# Side-chain changes in a minibinder against Yersinia pestis TyeA

The binder covers a mostly helical face of TyeA from Yersinia pestis, where a patch of methionine, leucine, valine and phenylalanine side chains is bordered by charged and polar residues. The binder is a helical miniprotein of 90 residues.

TyeA sequence: MAYDLSEFMGDIVALVDKRWAGIHDIEHLANAFSLPTPEIKVRFYQDLKRMFRLFPLGVFSDEEQRQNLLQMCQNAIDMAIESEEEELSELD

Starting binder sequence: DQRYARRLARILREDFGAIMDAEDRRILEAIVDPDSDYPATPQRLALRLAARLFAKVAPGRKLALKRAFRVYSKGDAGFPDELLDLMYGV

The predicted pose of the binder on its target:
């Protein structure tokens, strides 16, 4: 069920080192570790967003980078929620 | 605050020196010495060092390594306890 964020930390640090992240960078983390369902992906993206909120501000190059990462996590959350809702709506 | 950075350095050198390569040692020196040539903040360097060491530490030593970074986290430049728990799960 669960994932272990410690297994992602190298990749998470690499995101911070890039200065700018797109939605595909966030999704690549979930896909690289084969997270199997939209529900688990939502939880992962929420944890990732919380982690970026908890990072000391000095971790980021600037506030723009911090907001970019937070926004991309939120976009990934929204997309994963939409995918979960689509799966449920396909049941008759 | 340099006192918590020095405590981290002592713990890592004494207890985790065998797993630290040359780059790990350079990062640690940059955390302790704010006049270093590294272009990153102590917080970013601490994150990088933690990620590198947790990737190679023996599973039975992960708690001790987490405790070392928790000592550093008592200073203003460190990580809050919730963040350490979230990142390293031990």
């Amino acid at each position: 069920m669960a994932y272990d964020l410690s297994e992602f930390m190298g990749d998470i640090v690499a995101l911070v080192d890039k200065r700018w992240a797109g939605i595909h960078d966030i999704e690549h983390l979930a896909n690289a570790f084969s997270l199997p369902t939209p529900e688990i992906k939502v939880r992962f993206y929420q944890d990732l967003k919380r982690m970026f909120r908890l990072f000391p501000l000095g971790v980021f190059s600037d506030e723009e980078q911090r907001q970019n990462l937070l926004q991309m996590c939120q976009n990934a959350i929204d997309m994963a929620i939409e995918s979960e809702e689509e799966e449920l709506s396909e049941l008759d | 605050d340099q006192r918590y950075a020095r405590r981290l350095a002592r713990i890592l050198r004494e207890d985790f020196g065998a797993i630290m390569d040359a780059e790990d040692r350079r990062i640690l020196e940059a955390i302790v010495d704010p006049d270093s040539d590294y272009p990153a903040t102590p917080q970013r360097l601490a994150l990088r060092l933690a990620a590198r060491l947790f990737a190679k530490v023996a599973p039975g030593r992960k708690l001790a390594l987490k405790r070392a970074f928790r000592v550093y986290s008592k200073g203003d430049a460190g990580f809050p306890d919730e963040l350490l728990d979230l990142m390293y799960g031990v």

Nothing here has been tested at the bench: all structures and all effects on binding are model predictions.

In the starting complex, binder helix 3 sets L47 and A51 against TyeA M9, V13 and F55, while its R44 and R48 form salt bridges with TyeA D17. Binder helix 5 lays L83, L86 and M87 over the region around TyeA M51. Each variant is made from the current lead, the best design up to that point, and is compared with it. Changes always refer to binder residues.

## The hydrophobic patch and its borders

Variant 1, T41Y+L83Y, is predicted to be neutral. Binder T41 had hydrogen-bonded to the backbone of TyeA G58, whereas Y41 finds no lasting partner. Y83 still lies against TyeA L54 and F55 but leaves M51. The interface appears to accommodate the larger rings without profiting from them, and the starting design remains the current lead.

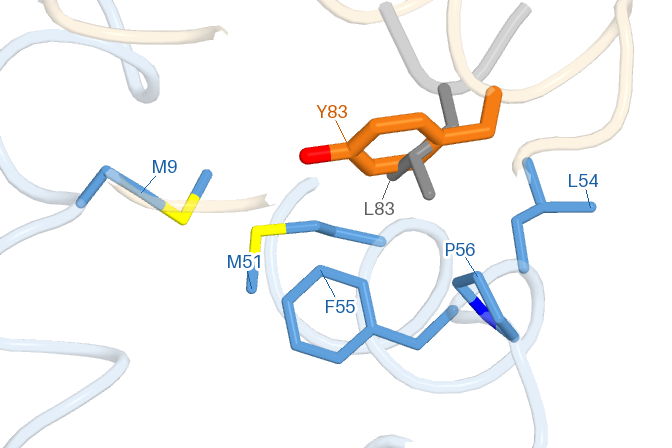
L83Y is shown with the old side chain in gray, the new one in orange, and TyeA M9, M51, L54, F55 and P56 in blue. The close-ups each come from a single predicted structure, whose polar contacts are dashed; a bond that most other predictions lack is treated as absent in the text.

Variant 2, R13I+A50F+F54Y, has a large positive predicted effect. Where A50 made no steady contact, F50 reaches TyeA S6 and M9. Position 54 also joins the interface, with Y54 resting on TyeA S6 and E7 and hydrogen-bonding to E7. Binder K62 and K66 gain salt bridges to TyeA E7 and D4, respectively, while position 13 stays off the target. Wider coverage of this acidic edge plausibly explains the gain, although no single change can be credited. The variant becomes the current lead.

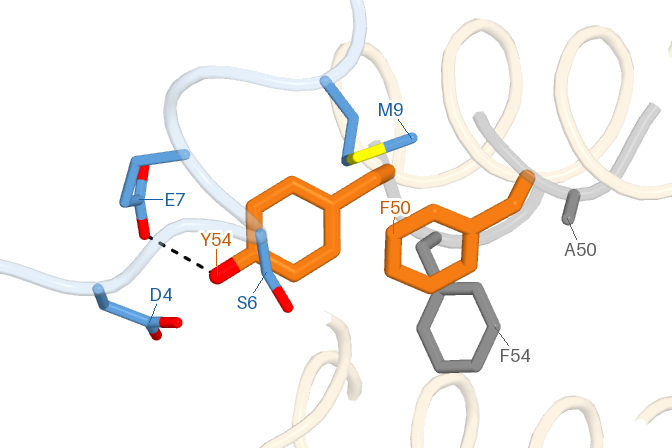
F54Y and A50F are shown beside TyeA D4, S6, E7 and M9.

Variant 3, R44W+F79I+M87Y, is predicted to be strongly deleterious. Uncharged W44 cannot replace the salt bridge from R44 to TyeA D17, and I79 loses the contact that F79 made with TyeA P56. Y87 keeps the packing against TyeA M9 and M51 and adds F55, but gives up the hydrogen bond between its own backbone and that of TyeA S6. Any of these losses could contribute, and the changes are dropped.

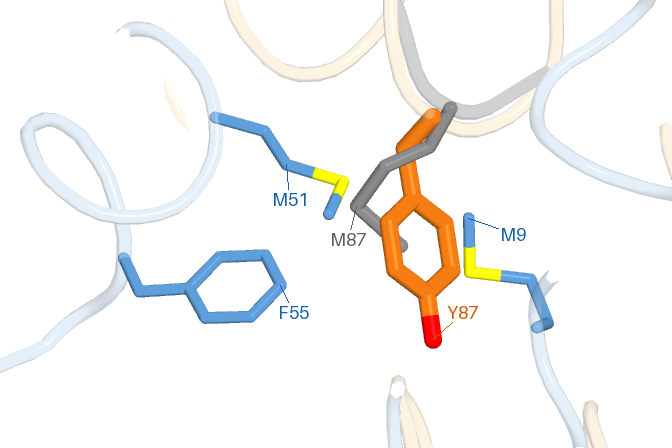
M87Y is shown with TyeA M9, M51 and F55.

For variant 4, F50T+A51W+L86M, the predicted effect is negligible. T50 loses TyeA S6 and M9, and the nearby binder Y54 also disengages. M86 retains TyeA L5 and M51 but not D47 or R50. In return, W51 spreads across TyeA M9, G10 and V13, where alanine met only M9. The new packing may offset the losses, and the current lead is unchanged.

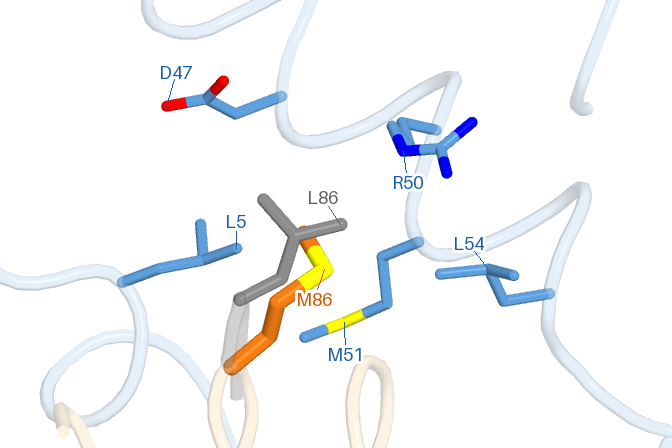
L86M is shown among TyeA L5, D47, R50, M51 and L54.

Variant 5, S73L+L83V, is predicted to be strongly beneficial. The contacts do not readily explain the size of the gain: V83 meets TyeA M51, L54 and F55 just as leucine did, and position 73 has no steady target contact before or after. Elsewhere, binder T41 regains its hydrogen bond to the TyeA G58 backbone, and binder Q43 shifts from TyeA P56 to V59. The shorter valine may let helix 5 settle differently, or leucine, a better helix former than serine, may stabilize helix 4. Both changes are carried forward.

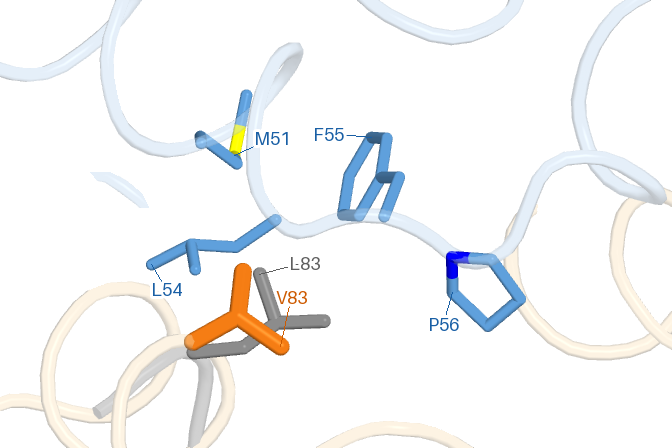
L83V is shown against TyeA M51, L54, F55 and P56.

## Binder helix 4 and the acidic edge of TyeA

Variant 6, A9R+A77G, has essentially no predicted effect. Position 9 remains off the interface, and G77, like the alanine before it, only grazes TyeA P56. With little direct contact at stake, tolerance is unsurprising. Neither change is adopted from this variant.

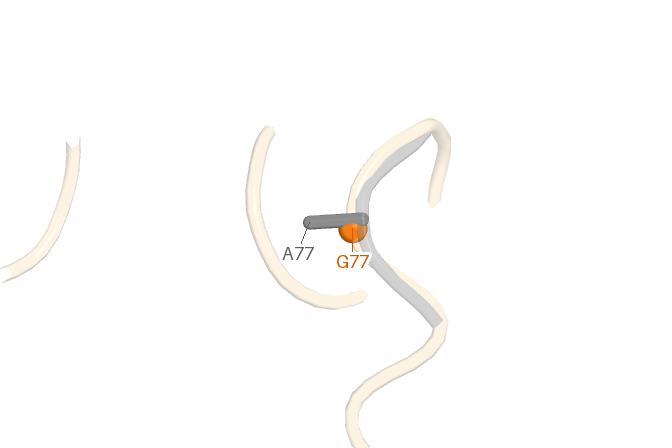
A77G is shown with no TyeA residue near enough to be drawn.

The predicted effect of variant 7, A18G+F50V+Y54F+L73S, is strongly negative. The binder can no longer be placed reliably on TyeA, so its new contacts are unknown. In the current lead, F50 covers TyeA S6 and M9, and Y54 hydrogen-bonds to TyeA D4. Valine has less reach than phenylalanine, and F54 lacks the tyrosine hydroxyl. G18 and S73 could also weaken their helices. The current lead stands.

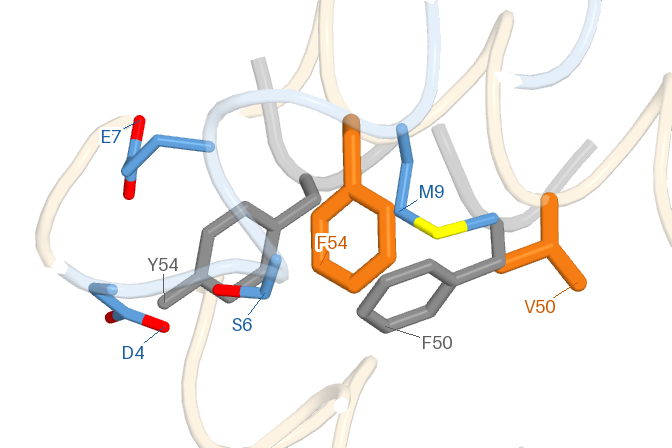
Y54F and F50V are shown with TyeA D4, S6, E7 and M9.

Variant 8, M20L+F50A+Y54F+L73S, is also predicted to be strongly deleterious, again without a dependable bound arrangement. Like variant 7, it removes the F50 ring, the Y54 hydroxyl and L73, which casts suspicion on that group. However, the starting design forms an interface with A50, F54 and S73, so their effect seems to depend on the rest of the sequence. The changes are discarded.

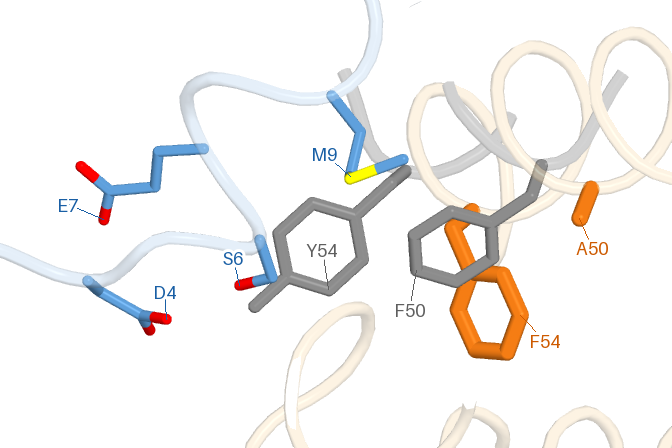
Y54F and F50A are shown near TyeA D4, S6, E7 and M9.

Variant 9, L63P+A77G, has a negative predicted effect. Neither residue at position 63 engages the target, and position 77 still only brushes TyeA P56, yet binder T41 loses its hold on TyeA G58. Because A77G is tolerated in variant 6, the likelier cause is proline, which lacks a backbone amide hydrogen and may distort helix 4. The current lead is retained.

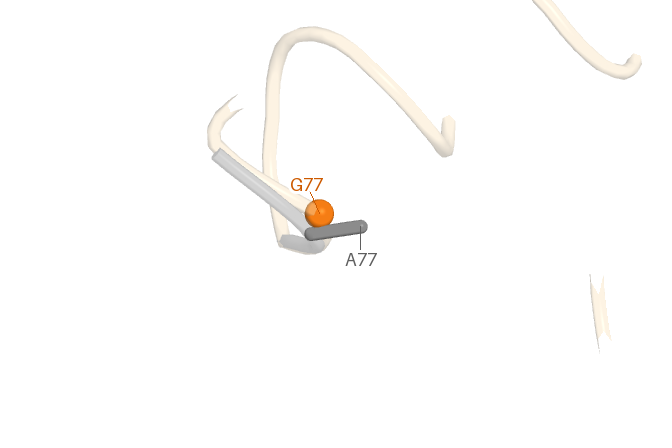
A77G is shown in close-up, without any TyeA residue in range.

Variant 10, K66I+V71D, is predicted to be deleterious. The salt bridge from K66 to TyeA D4 disappears, leaving I66 in only marginal contact with TyeA S6. D71 makes no steady target contact, although it adds negative charge to a helix that approaches acidic residues. Poorer charge complementarity is a reasonable inference, and neither change is kept.

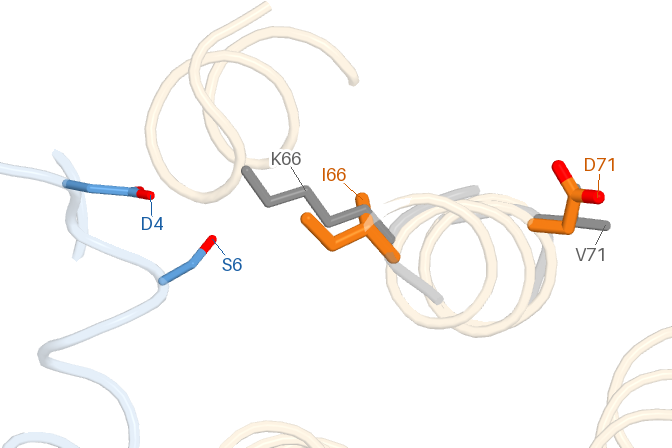
K66I and V71D are shown with TyeA D4 and S6.

## Contacts along binder helices 3 and 5

For variant 11, R44L+F79I+M87W, the predicted effect is large and negative. R44 had paired with TyeA D17 and hydrogen-bonded to TyeA S61 and the V59 backbone, while L44 merely skims that site. I79 keeps TyeA F55 and P56 but loses V59. W87 preserves the methionine's packing and adds TyeA L5, but loses the backbone-to-backbone bond with TyeA S6. The same positions change together in variant 3, so their contributions remain unresolved, though the loss at R44 is the most conspicuous. The variant is set aside.

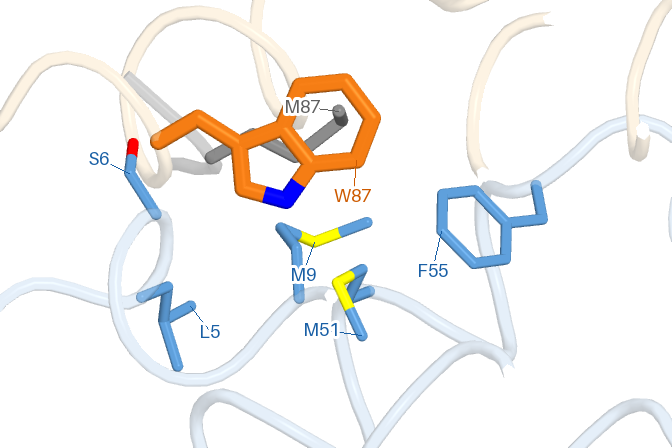
M87W is shown among TyeA L5, S6, M9, M51 and F55.

Variant 12, A9R+V71A+Y88L+V90I, is predicted to be slightly beneficial. Positions 9, 71 and 90 have no lasting contact with the target, and L88 lies as lightly on TyeA S6 as tyrosine did. Binder R44 gains packing against TyeA V59, but the contacts of the changed residues do not explain the small improvement. All four changes enter the current lead.

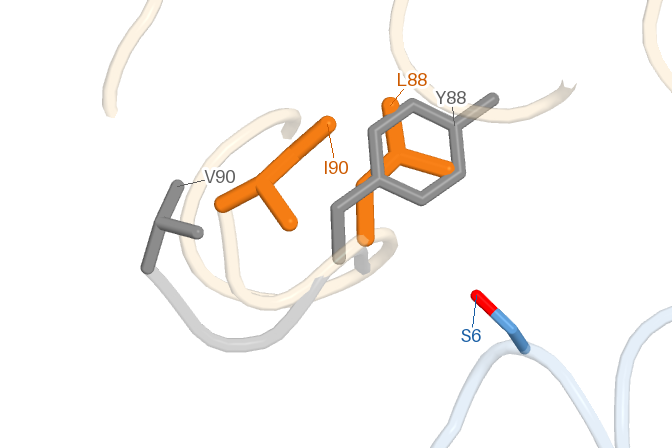
Y88L and V90I are shown with TyeA S6.

Variant 13, Y38D+R48K+Y54F+V83A, comes out neutral in the prediction. K48 stays against TyeA V13 but loses the salt bridge to D17. F54 keeps its packing on TyeA S6 and E7 without the hydrogen bond to D4, and A83 holds TyeA L54 and F55 but not M51. Position 38 remains off the target. The R48 salt bridge and Y54 hydroxyl thus appear dispensable here, which argues against Y54F alone explaining variants 7 and 8. The current lead is unchanged.

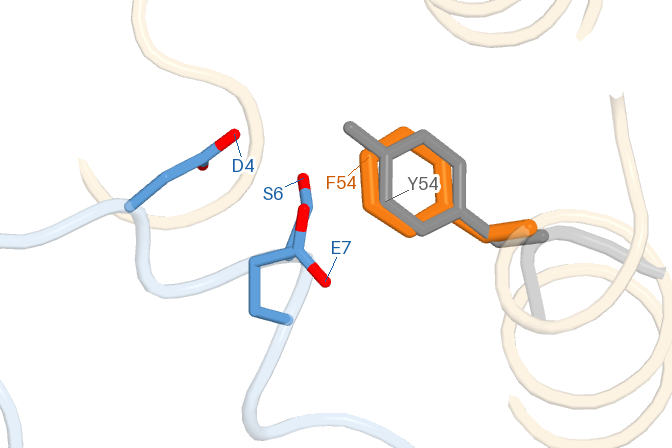
Y54F is shown beside TyeA D4, S6 and E7.

Variant 14, Q43H+V83A+L86F, has a strongly negative predicted effect. H43 adds TyeA P56 and G58 to the existing contact with V59, and F86 meets the same target residues as L86. However, A83 now touches only TyeA L54, and binder M87 loses TyeA M51. Since V83A is tolerated in variant 13, the cost probably involves H43, F86 or the combination. A rigid ring at position 86 might, for example, push helix 5 away from the patch. None of the changes is retained.

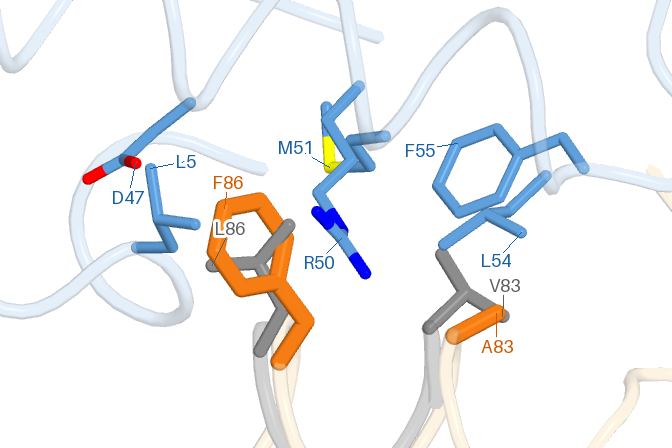
L86F and V83A are shown with TyeA L5, D47, R50, M51, L54 and F55.

## The rim around TyeA D4 and E7

Variant 15, Y54N+K62H, is predicted to be neutral. N54 trades the tyrosine's contacts with TyeA D4, S6 and E7 for a hydrogen bond to the S6 backbone, and H62 loses the salt bridge to TyeA E7. Binder K66 keeps its pairing with TyeA D4 and gains a hydrogen bond to S6. This rim seems to accept alternative polar arrangements, and the current lead stays in place.

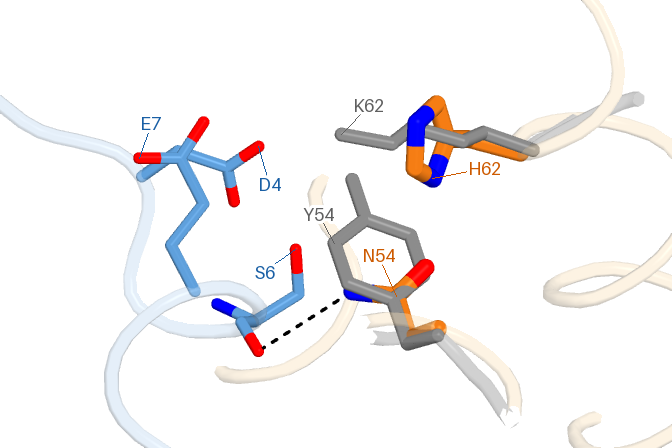
Y54N and K62H are shown near TyeA D4, S6 and E7.

The predicted effect of variant 16, I13E+P34S+K66I, is negative. Positions 13 and 34 stay off the interface, while I66 again forfeits the salt bridge to TyeA D4 and only brushes S6. Variants 10 and 16 share just this change, which strengthens the inference that K66 matters without isolating it. The variant is not adopted.

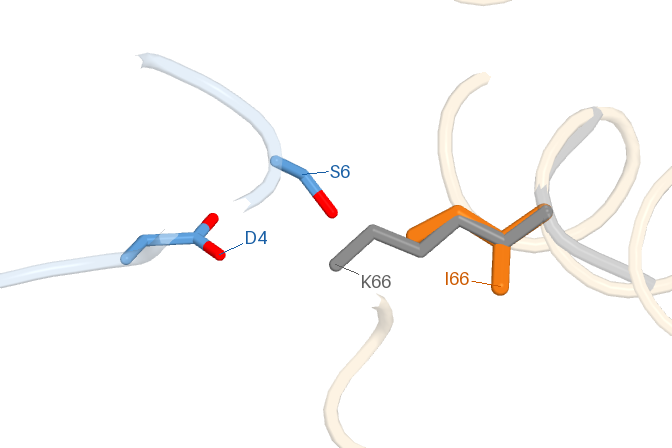
K66I is shown with TyeA D4 and S6.

## The complete interface

The best design overall is variant 12, which is predicted to bind far better than the starting design and has a confidently modelled interface. It carries R13I+A50F+F54Y, S73L+L83V and A9R+V71A+Y88L+V90I.

Final binder sequence: DQRYARRLRRILIEDFGAIMDAEDRRILEAIVDPDSDYPATPQRLALRLFARLYAKVAPGRKLALKRAFRAYLKGDAGFPDEVLDLMLGI

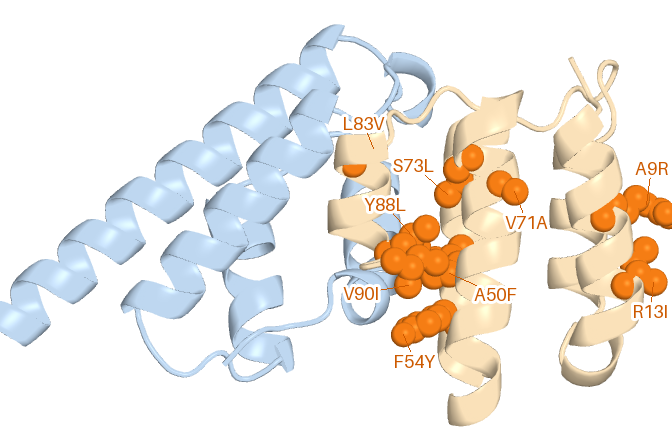
The final complex shows TyeA in pale blue and the binder in pale orange, with side chains that differ from the start as orange spheres.

The predictions favor a binder that covers TyeA M51, L54 and F55 with moderately sized hydrophobic side chains, here V83, L86 and M87, with F79 beside TyeA P56. On helix 3, they favor L47 over the patch and an aromatic ring against TyeA M9, supplied by F50 or possibly by W51. At the borders, they favor long, positively charged side chains, chiefly R44 facing TyeA D17 and K66 facing TyeA D4. Binder positions 48, 54 and 62 appear more permissive, and L73 is worth retaining despite having no steady target contact.

The predictions disfavor combinations that put hydrophobic residues at binder position 44 or 66, introduce aromatic bulk at 86 or 87, shrink position 50 without compensating packing, or place proline in helix 4. Because every variant combines several changes, these preferences are inferences, best supported where different variants agree.